# Editing a minibinder against the acetyltransferase YdaF

The binder in this story covers a patch of YdaF, a putative bacterial ribosomal N-acetyltransferase, where a glycine-rich loop meets neighboring helices. The loop exposes its backbone, and several arginines surround it.

The target sequence is: MTSPAFDRIALPLRTERLIVRASTSADSDAVWRYRRLDEVHQWLTTAPADAEGFRAHFADPERLALTLLVELPGVGVIGDIMLRVEDAWSQAEVRPQAEGVQAELGWAMDPAQQGRGYATEAVRAVMAACFTELGLRRVSAGCFAANEPSWRMMERLGMRREEHSRRTALHRSGEWMDGMNYGLLAEEWRSLTD

The starting binder, 84 residues long, is: PWKVWDLLVKAYTAIAEEDGTDDDKETHELLFEKFGLDYEEFLKWRKENNLDDDMMDLVLDYLMENPDKMEKFMKGAKKYLEER

Co-folded model of the target and the binder:
């Protein structure tokens, strides 16, 4: 089942080099190929122990509804992007006006395809769709503060650091780590693309 | 930065097509050479700052930190792509 948000985007998105499309349960093995790697899942929410557990997790309809895949023609799937449309916080009396007006983005890429700027290219395309096709007012992204490549990429995308939180996140190592959160408003995005 | 990134991707892609190589290192070197930029200086900068990140993204960072190099790149890349 496709997310209502994905129905409002003209998928697939096409960039200079990439295709970004909705996921299907059949994509699980292609995504597992890189998500099974320690360097990929060390900063990600889940680290499934094997391909079977991952396949079940990946095929969950709620997860599929939020998951876009990044394809490199001639190679195949090289990454995935989470796009979660969400409500903004609001006072109770105006909650309907705050429903579905922003999105959180997350991403993971095959390290075999690093060095060519594919992650930045793909996420920029998804951000553009968020602002132009979904009409969102804001996008956000977060990561462990120790995941420097991730928040550096957020800065390259033109996002502003909004929060550096102290020891709010428990890492699988048992360590309480800092978090980083970034945001970008539609009007800021328009300035970046002029 | 989005305009610079767009130009960088187009220049990188065009150079890769002309060279016919899949080797990222050769393409990055050729990009620097084509636009009169010092690739070894870039690698030294990367090492001195302990940057372990996507090389193309690091090229953007490098240009953003060095306005003279950015100007040289932008001017050369626009001309190169217009003449193709």
């Amino acid at each position: 089942m496709t997310s209502p948000a994905f129905d409002r985007i003209a998928l697939p998105l096409r960039t200079e080099r990439l295709i970004v499309r909705a996921s299907t349960s059949a994509d699980s093995d292609a995504v597992w190929r890189y998500r099974r790697l320690d360097e990929v899942h060390q900063w990600l929410t889940t680290a499934p122990a094997d391909a079977e557990g991952f396949r079940a997790h990946f095929a969950d309809p709620e997860r599929l509804a939020l998951t876009l895949l990044v394809e490199l023609p001639g190679v195949g799937v090289i990454g995935d992007i989470m796009l979660r449309v969400e409500d903004a916080w609001s006072q109770a009396e105006v909650r309907p006006q705050a429903e579905g007006v922003q999105a959180e983005l997350g991403w993971a890429m095959d390290p075999a395809q690093q060095g060519r700027g594919y992650a930045t290219e793909a996420v920029r395309a998804v951000m553009a769709a968020c602002f132009t096709e979904l009409g969102l007012r804001r996008v956000s992204a977060g990561c462990f503060a120790a995941n420097e490549p991730s928040w550096r990429m957020m800065e390259r995308l033109g996002m502003r650091r909004e929060e550096h939180s102290r020891r709010t996140a428990l890492h699988r190592s048992g360590e309480w780590m800092d978090g980083m959160n970034y945001g970008l408003l539609a009007e800021e995005w328009r300035s970046l693309t002029d | 930065p989005w305009k610079v990134w767009d130009l960088l991707v187009k220049a990188y892609t065009a150079i890769a097509e002309e060279d016919g190589t899949d080797d990222d290192k050769e393409t990055h070197e050729l990009l620097f050479e084509k636009f009169g930029l010092d690739y070894e200086e870039f690698l030294k900068w990367r090492k001195e700052n302990n940057l372990d990140d996507d090389m193309m993204d690091l090229v953007l960072d490098y240009l953003m930190e060095n306005p003279d190099k950015m100007e040289k790149f932008m001017k050369g890349a626009k001309k190169y792509l217009e003449e193709r």

Every structure and binding outcome here is computed, with no affinity measurements behind it.

The binder's first helix lies along target Glu16, Arg17, Thr120 and Arg124, and its second approaches Arg116. Its fourth helix and the preceding loop face the target's Gly115–Gly117 loop and Arg156. Each step edits the best design so far and is compared with it.

## Step 1: D54P and D57N

With D54P and D57N, the binder is predicted to bind much more weakly, and no reliable pose emerges. In the starting design, binder Asp54 hydrogen-bonds to the backbone of target Gly115, Arg116 and Gly117, while binder Asp57 hydrogen-bonds to Thr120 and forms a salt bridge with Arg156. Proline's side chain cannot hydrogen-bond and asparagine has no charge, so either edit could be responsible.

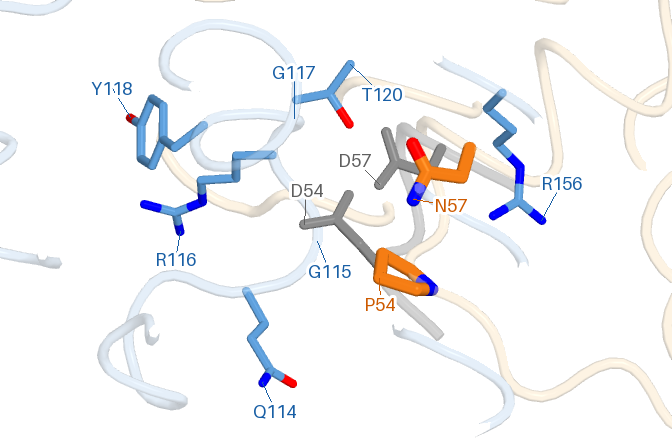
D54P and D57N near target Gly115–Gly117, Thr120 and Arg156, with old side chains gray, new ones orange and target residues blue. Dashes in these pictures mark polar contacts in a single prediction; the text goes by what most predictions agree on, which may be fewer bonds.

## Step 2: D53W

Predicted affinity is lower with D53W. The binder's loop residue Asp53 touches target Pro149 and pairs with Arg156. Tryptophan spreads across Glu148, Pro149 and Arg152 but gives up the salt bridge, and the extra surface apparently does not make up for it.

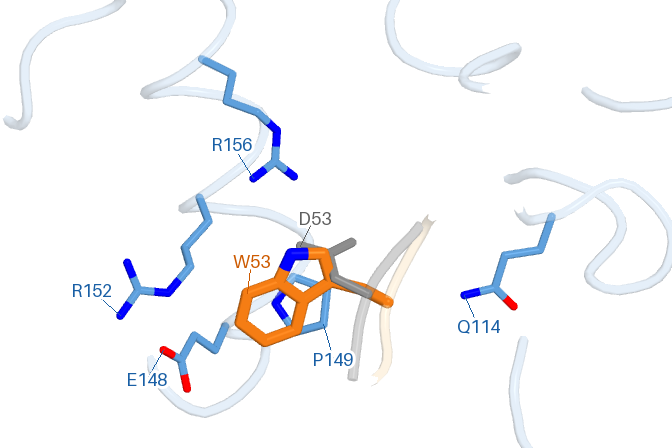
D53W with target Glu148, Pro149, Arg152 and Arg156.

## Step 3: L51W and D54H

Combining L51W with D54H is computed to be highly unfavorable, leaving the binder's placement uncertain. Binder Leu51 only grazes target Arg152, whereas Asp54 is closely engaged with the glycine-rich loop. Histidine is probably a poor stand-in for that small carboxylate, although the bulky tryptophan may also contribute.

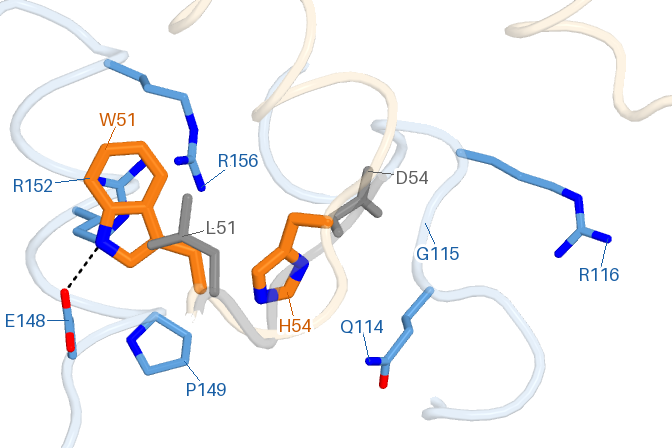
L51W and D54H near target Gly115, Arg116, Pro149 and Arg152.

## Step 4: T13Y

T13Y is expected to reduce affinity. Thr13, in the binder's first helix, sits at the fringe of target Glu16 and Arg17, and tyrosine makes fuller contact with Arg17. Farther away, binder Met55 gains contact with Gly115 and binder Trp2 loses Met127. These shifts offer no clear explanation for the decline.

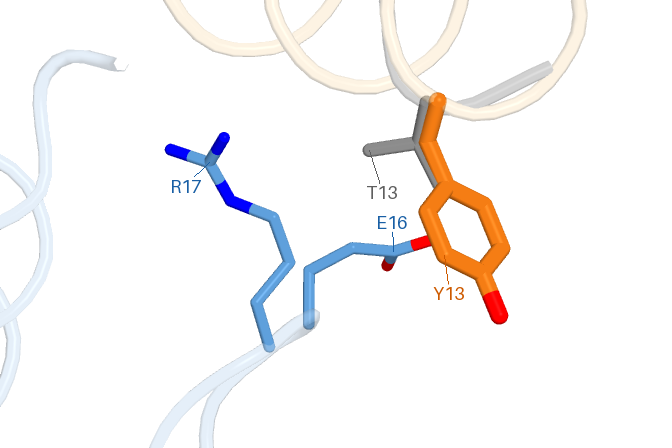
T13Y beside target Glu16 and Arg17.

## Step 5: V9G and D54F

Computed binding drops sharply with V9G and D54F, and the complex cannot be modelled with confidence. Glycine removes the side chain that binder Val9 rests against target Glu16 and Arg17, and it may loosen the first helix. Phenylalanine cannot reproduce Asp54's hydrogen bonds to the target loop. Both are plausible causes.

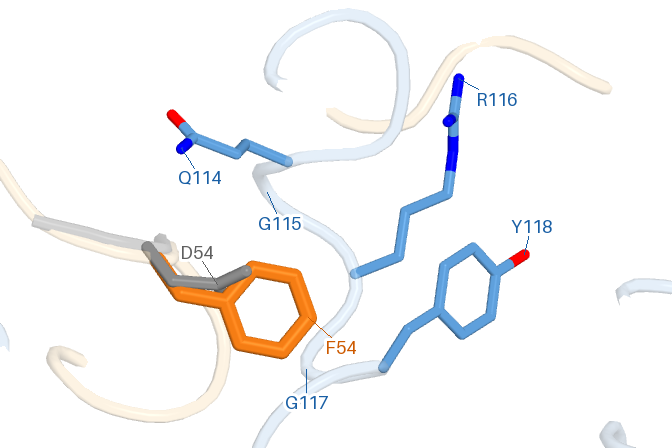
D54F, with the variant laid onto the earlier design's pose, beside target Gly115, Arg116 and Gly117.

## Step 6: D24E and D54N

The variant carrying D24E and D54N is predicted to bind far more weakly, with no dependable docking arrangement. Both edits look mild. Glutamate keeps the charge that binder Asp24 offers target Arg116, and asparagine keeps roughly the shape of Asp54. Backbone NH groups suit a carboxylate well, so the lost charge at 54 is the likelier culprit, though the pair does not prove it.

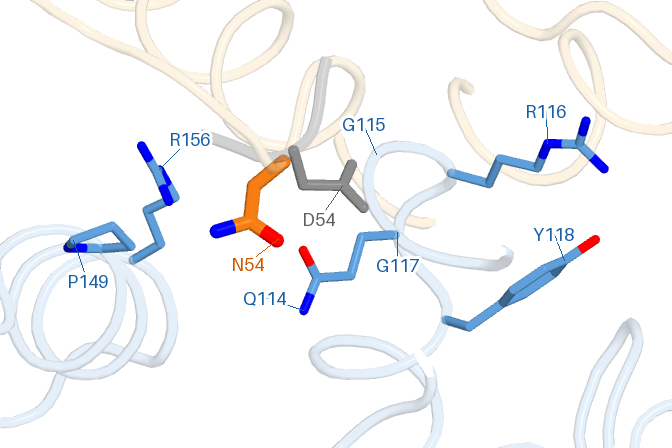
D54N beside target Gly115, Arg116 and Gly117.

## Step 7: K25E

Predicted affinity is higher with K25E. Neither lysine nor glutamate at this position in the binder's second helix makes lasting contact with the target. Binder Asp24 and Met55 gain contact with Gly115, while Asp24 loses its salt bridge to Arg116 and Trp2 loses Met127.

The contacts do not explain the gain, but a more negative binder may suit this arginine-rich surface. K25E is carried forward.

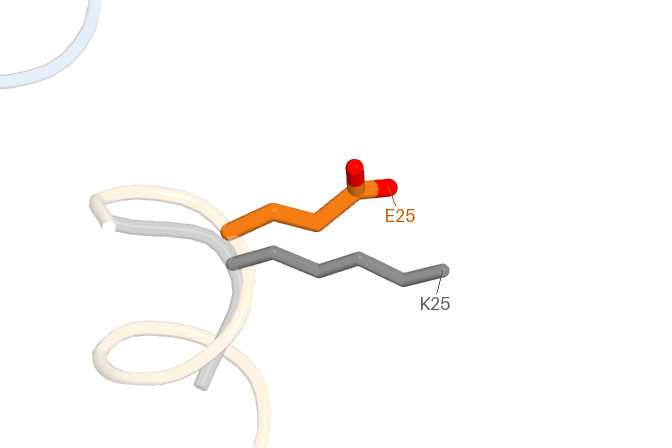
K25E, with no target residue close enough to be drawn.

## Step 8: D6E and D23E

Together, D6E and D23E are computed to be unfavorable. Binder Asp6 forms a salt bridge with target Arg124, and binder Asp23 brushes Arg116. Neither glutamate holds a stable contact. The charges are unchanged, which suggests that side-chain length matters, perhaps most at the salt bridge.

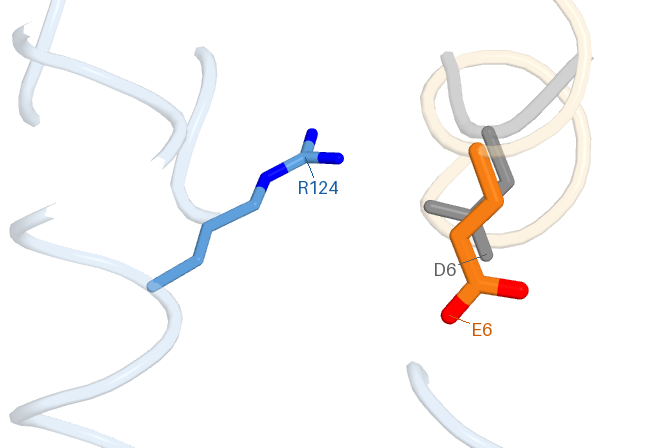
D6E beside target Arg124.

## Step 9: D53M

Computed binding goes down with D53M. Methionine lies against target Pro149 and Arg152 but cannot replace the salt bridge from binder Asp53 to Arg156. A flexible hydrophobic chain thus fares like the tryptophan before it, pointing to a preference for negative charge here.

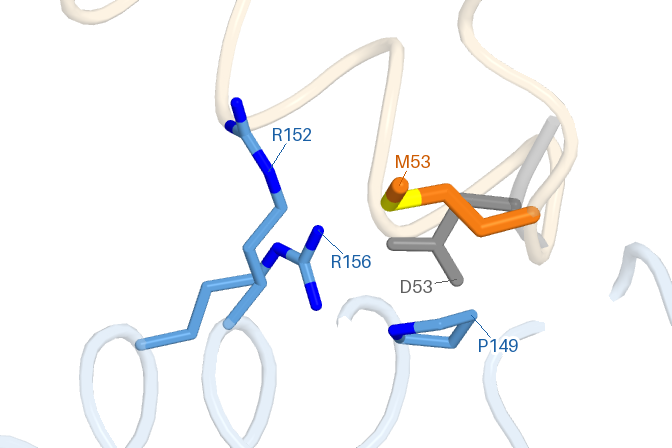
D53M with target Pro149, Arg152 and Arg156.

## Step 10: D53E and D54T

D53E with D54T is expected to reduce affinity greatly, and the resulting pose is too uncertain to interpret. Glutamate could in principle still pair with target Arg156. Threonine, neutral and branched, seems less able to take over binder Asp54's hydrogen bonds to Gly115 and Gly117, although its effect cannot be separated from its neighbor's.

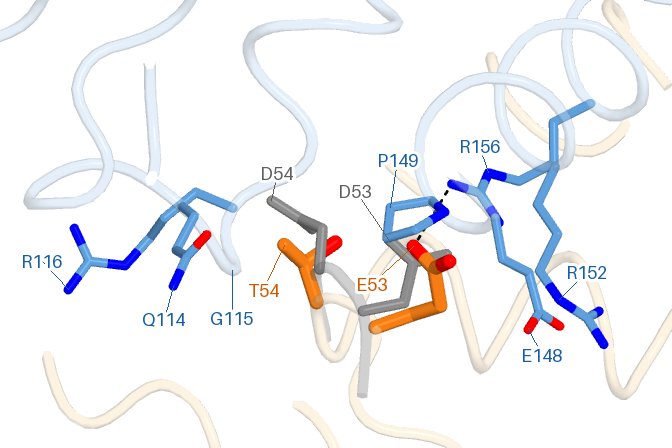
D53E and D54T near target Gly115, Arg116, Pro149 and Arg156.

## Step 11: W5L

Predicted affinity is much lower with W5L. Trp5, in the binder's first helix, covers target Gly117 and Thr120. Leucine touches Thr120 and Arg124 but no longer reaches Gly117. Glycine leaves the backbone exposed, and a flat ring probably fits that surface better than a branched side chain.

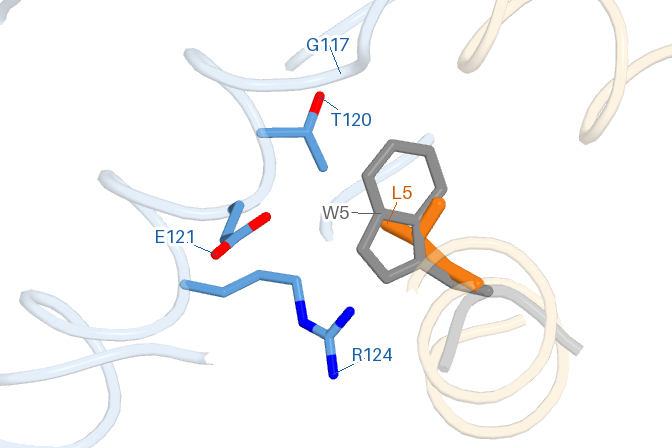
W5L with target Gly117, Thr120 and Arg124.

## Step 12: W5F and D52K

With W5F and D52K, the binder is predicted to bind more tightly. Phenylalanine keeps the contacts with target Gly117 and Thr120 and adds Glu121, consistent with a preference for an aromatic ring. Binder residue 52 stays peripheral, skimming Pro149 as aspartate and both Pro149 and Arg152 as lysine.

Next door, binder Asp53 gains a salt bridge to Arg152 and closer contact with Arg156. Neither edit can claim the benefit alone, and both join K25E in the best design so far.

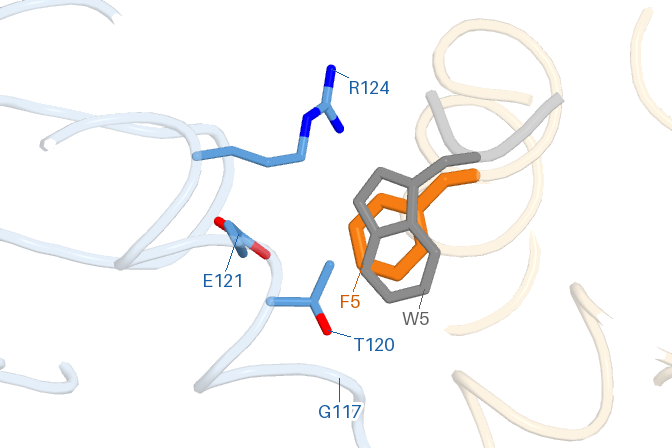
W5F with target Gly117, Thr120 and Glu121.

## Step 13: M56D

M56D is computed to be strongly unfavorable, and the binder finds no convincing pose. Met56, in the binder's fourth helix, lies over target Arg116 and Gly117 while its backbone hydrogen-bonds to that of Gly115. Aspartate likely swaps a snug nonpolar contact for a short, charged group that is costly to shield from water, even near an arginine.

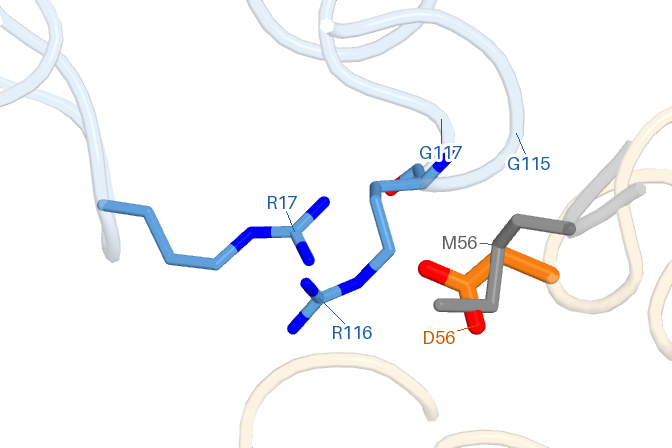
M56D near target Arg17, Gly115, Arg116 and Gly117.

## Step 14: L51A

Predicted affinity is about the same with L51A. Binder Leu51's faint contact with target Arg152 disappears. Binder Asn50 picks up a hydrogen bond to that arginine, while Asp57 loses its salt bridge to Arg156. These changes may offset each other, and the best design so far keeps its leucine.

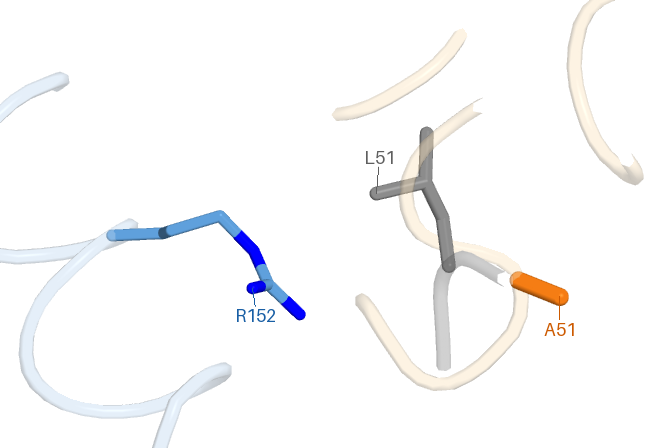
L51A beside target Arg152.

## Step 15: Y12R

Y12R is expected to reduce affinity. Binder Tyr12 leans on target Arg116, and arginine keeps that contact but brings a positive charge close to both Arg17 and Arg116. Binder Asp24 regains its salt bridge to Arg116 but loses contact with Gly115, and Met56 loses its backbone hydrogen bond and its contact with Gly117. Repulsion may be unsettling the fit around the loop.

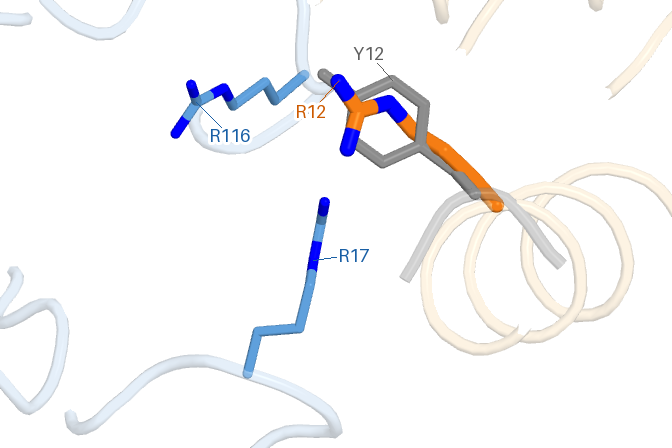
Y12R with target Arg17 and Arg116.

## Step 16: L51R and M56R

Computed binding falls steeply with L51R and M56R, and no trustworthy complex results. Each edit puts a positive charge where the binder meets a target arginine: Arg152 for position 51 and Arg116 for position 56. Since alanine is tolerated at 51, losing Met56 looks the more serious change, but a new charge at 51 could also hurt.

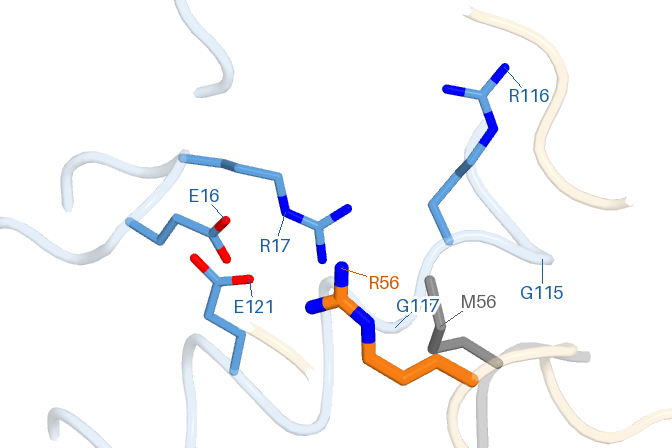
M56R near target Arg17, Gly115, Arg116 and Gly117.

## Step 17: M55Q and M56Q

The binder with M55Q and M56Q is predicted to bind much more weakly. Binder Gln55 still touches target Gly115. Gln56 keeps the backbone hydrogen bond to Gly115 and adds one to the backbone of Arg116, but it loses contact with Gly117.

Binder Phe5 also leaves Gly117, Trp2 leaves Leu192, and His28 loses its hydrogen bond to Gly115. The new polar bond seems a poor trade for nonpolar cover over the loop, though both edits may play a part.

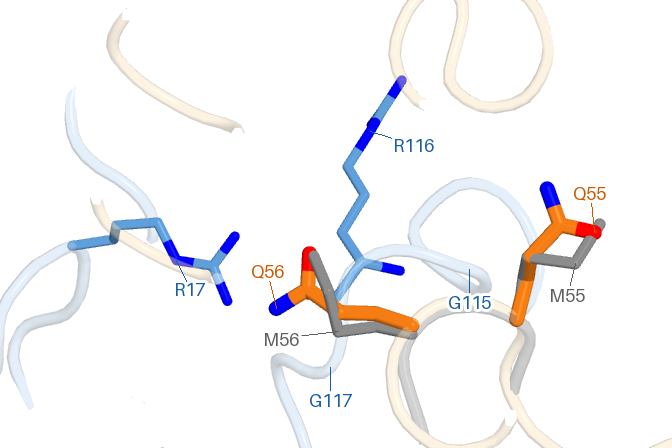
M55Q and M56Q with target Gly115, Arg116 and Gly117.

## Step 18: D24P

D24P is expected to enhance affinity. Binder Asp24 has no salt bridge to give up in the best design so far, and proline keeps its contacts with target Gly115 and Arg116. Binder His28 loses its hydrogen bond to Gly115, so the contacts do not account for the gain. Proline may steady the start of the second helix, and the edit is kept.

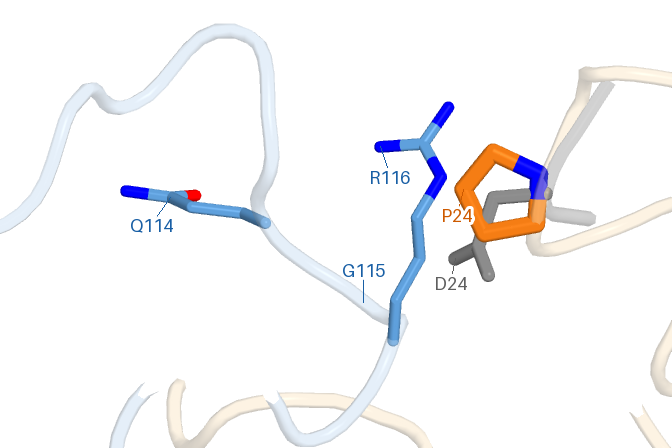
D24P beside target Gln114, Gly115 and Arg116.

## The final design

The best design overall carries W5F, D24P, K25E and D52K. Its predicted affinity is much higher than that of the starting binder, and its interface is modelled with confidence.

Its sequence is: PWKVFDLLVKAYTAIAEEDGTDDPEETHELLFEKFGLDYEEFLKWRKENNLKDDMMDLVLDYLMENPDKMEKFMKGAKKYLEER

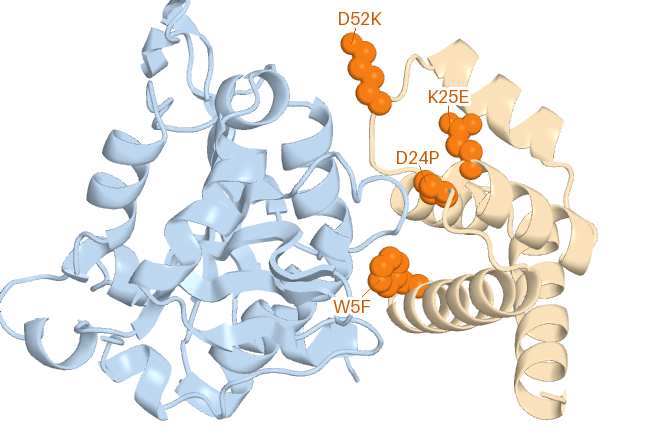
The whole final complex, with the target pale blue, the binder pale orange and the side chains that differ from the start as orange spheres.

## What this target wants

The predictions favor a binder that grips the target's Gly115–Gly117 loop with both polar and nonpolar groups. Binder Asp54 supplies hydrogen bonds to the loop's backbone. Every variant that replaces it has much lower predicted affinity, although each also carries a second edit. Covering Gly117 appears to call for an aromatic ring at binder position 5 and a nonpolar chain such as methionine at 56.

Around that core, the modelled interface pairs binder aspartates with target arginines: Asp6 with Arg124, Asp53 with Arg152 and Arg156, and Asp57 and Asp61 with Arg156. Binder Trp2, Val9 and Tyr12 add contact along the first helix. In the second helix, the predictions favor proline at 24 and glutamate at 25, while position 51 tolerates a smaller side chain.

They argue against hydrophobic replacements for Asp53, charged or polar residues at 56, leucine at 5, tyrosine at 13, and a positive charge at 12, between target Arg17 and Arg116.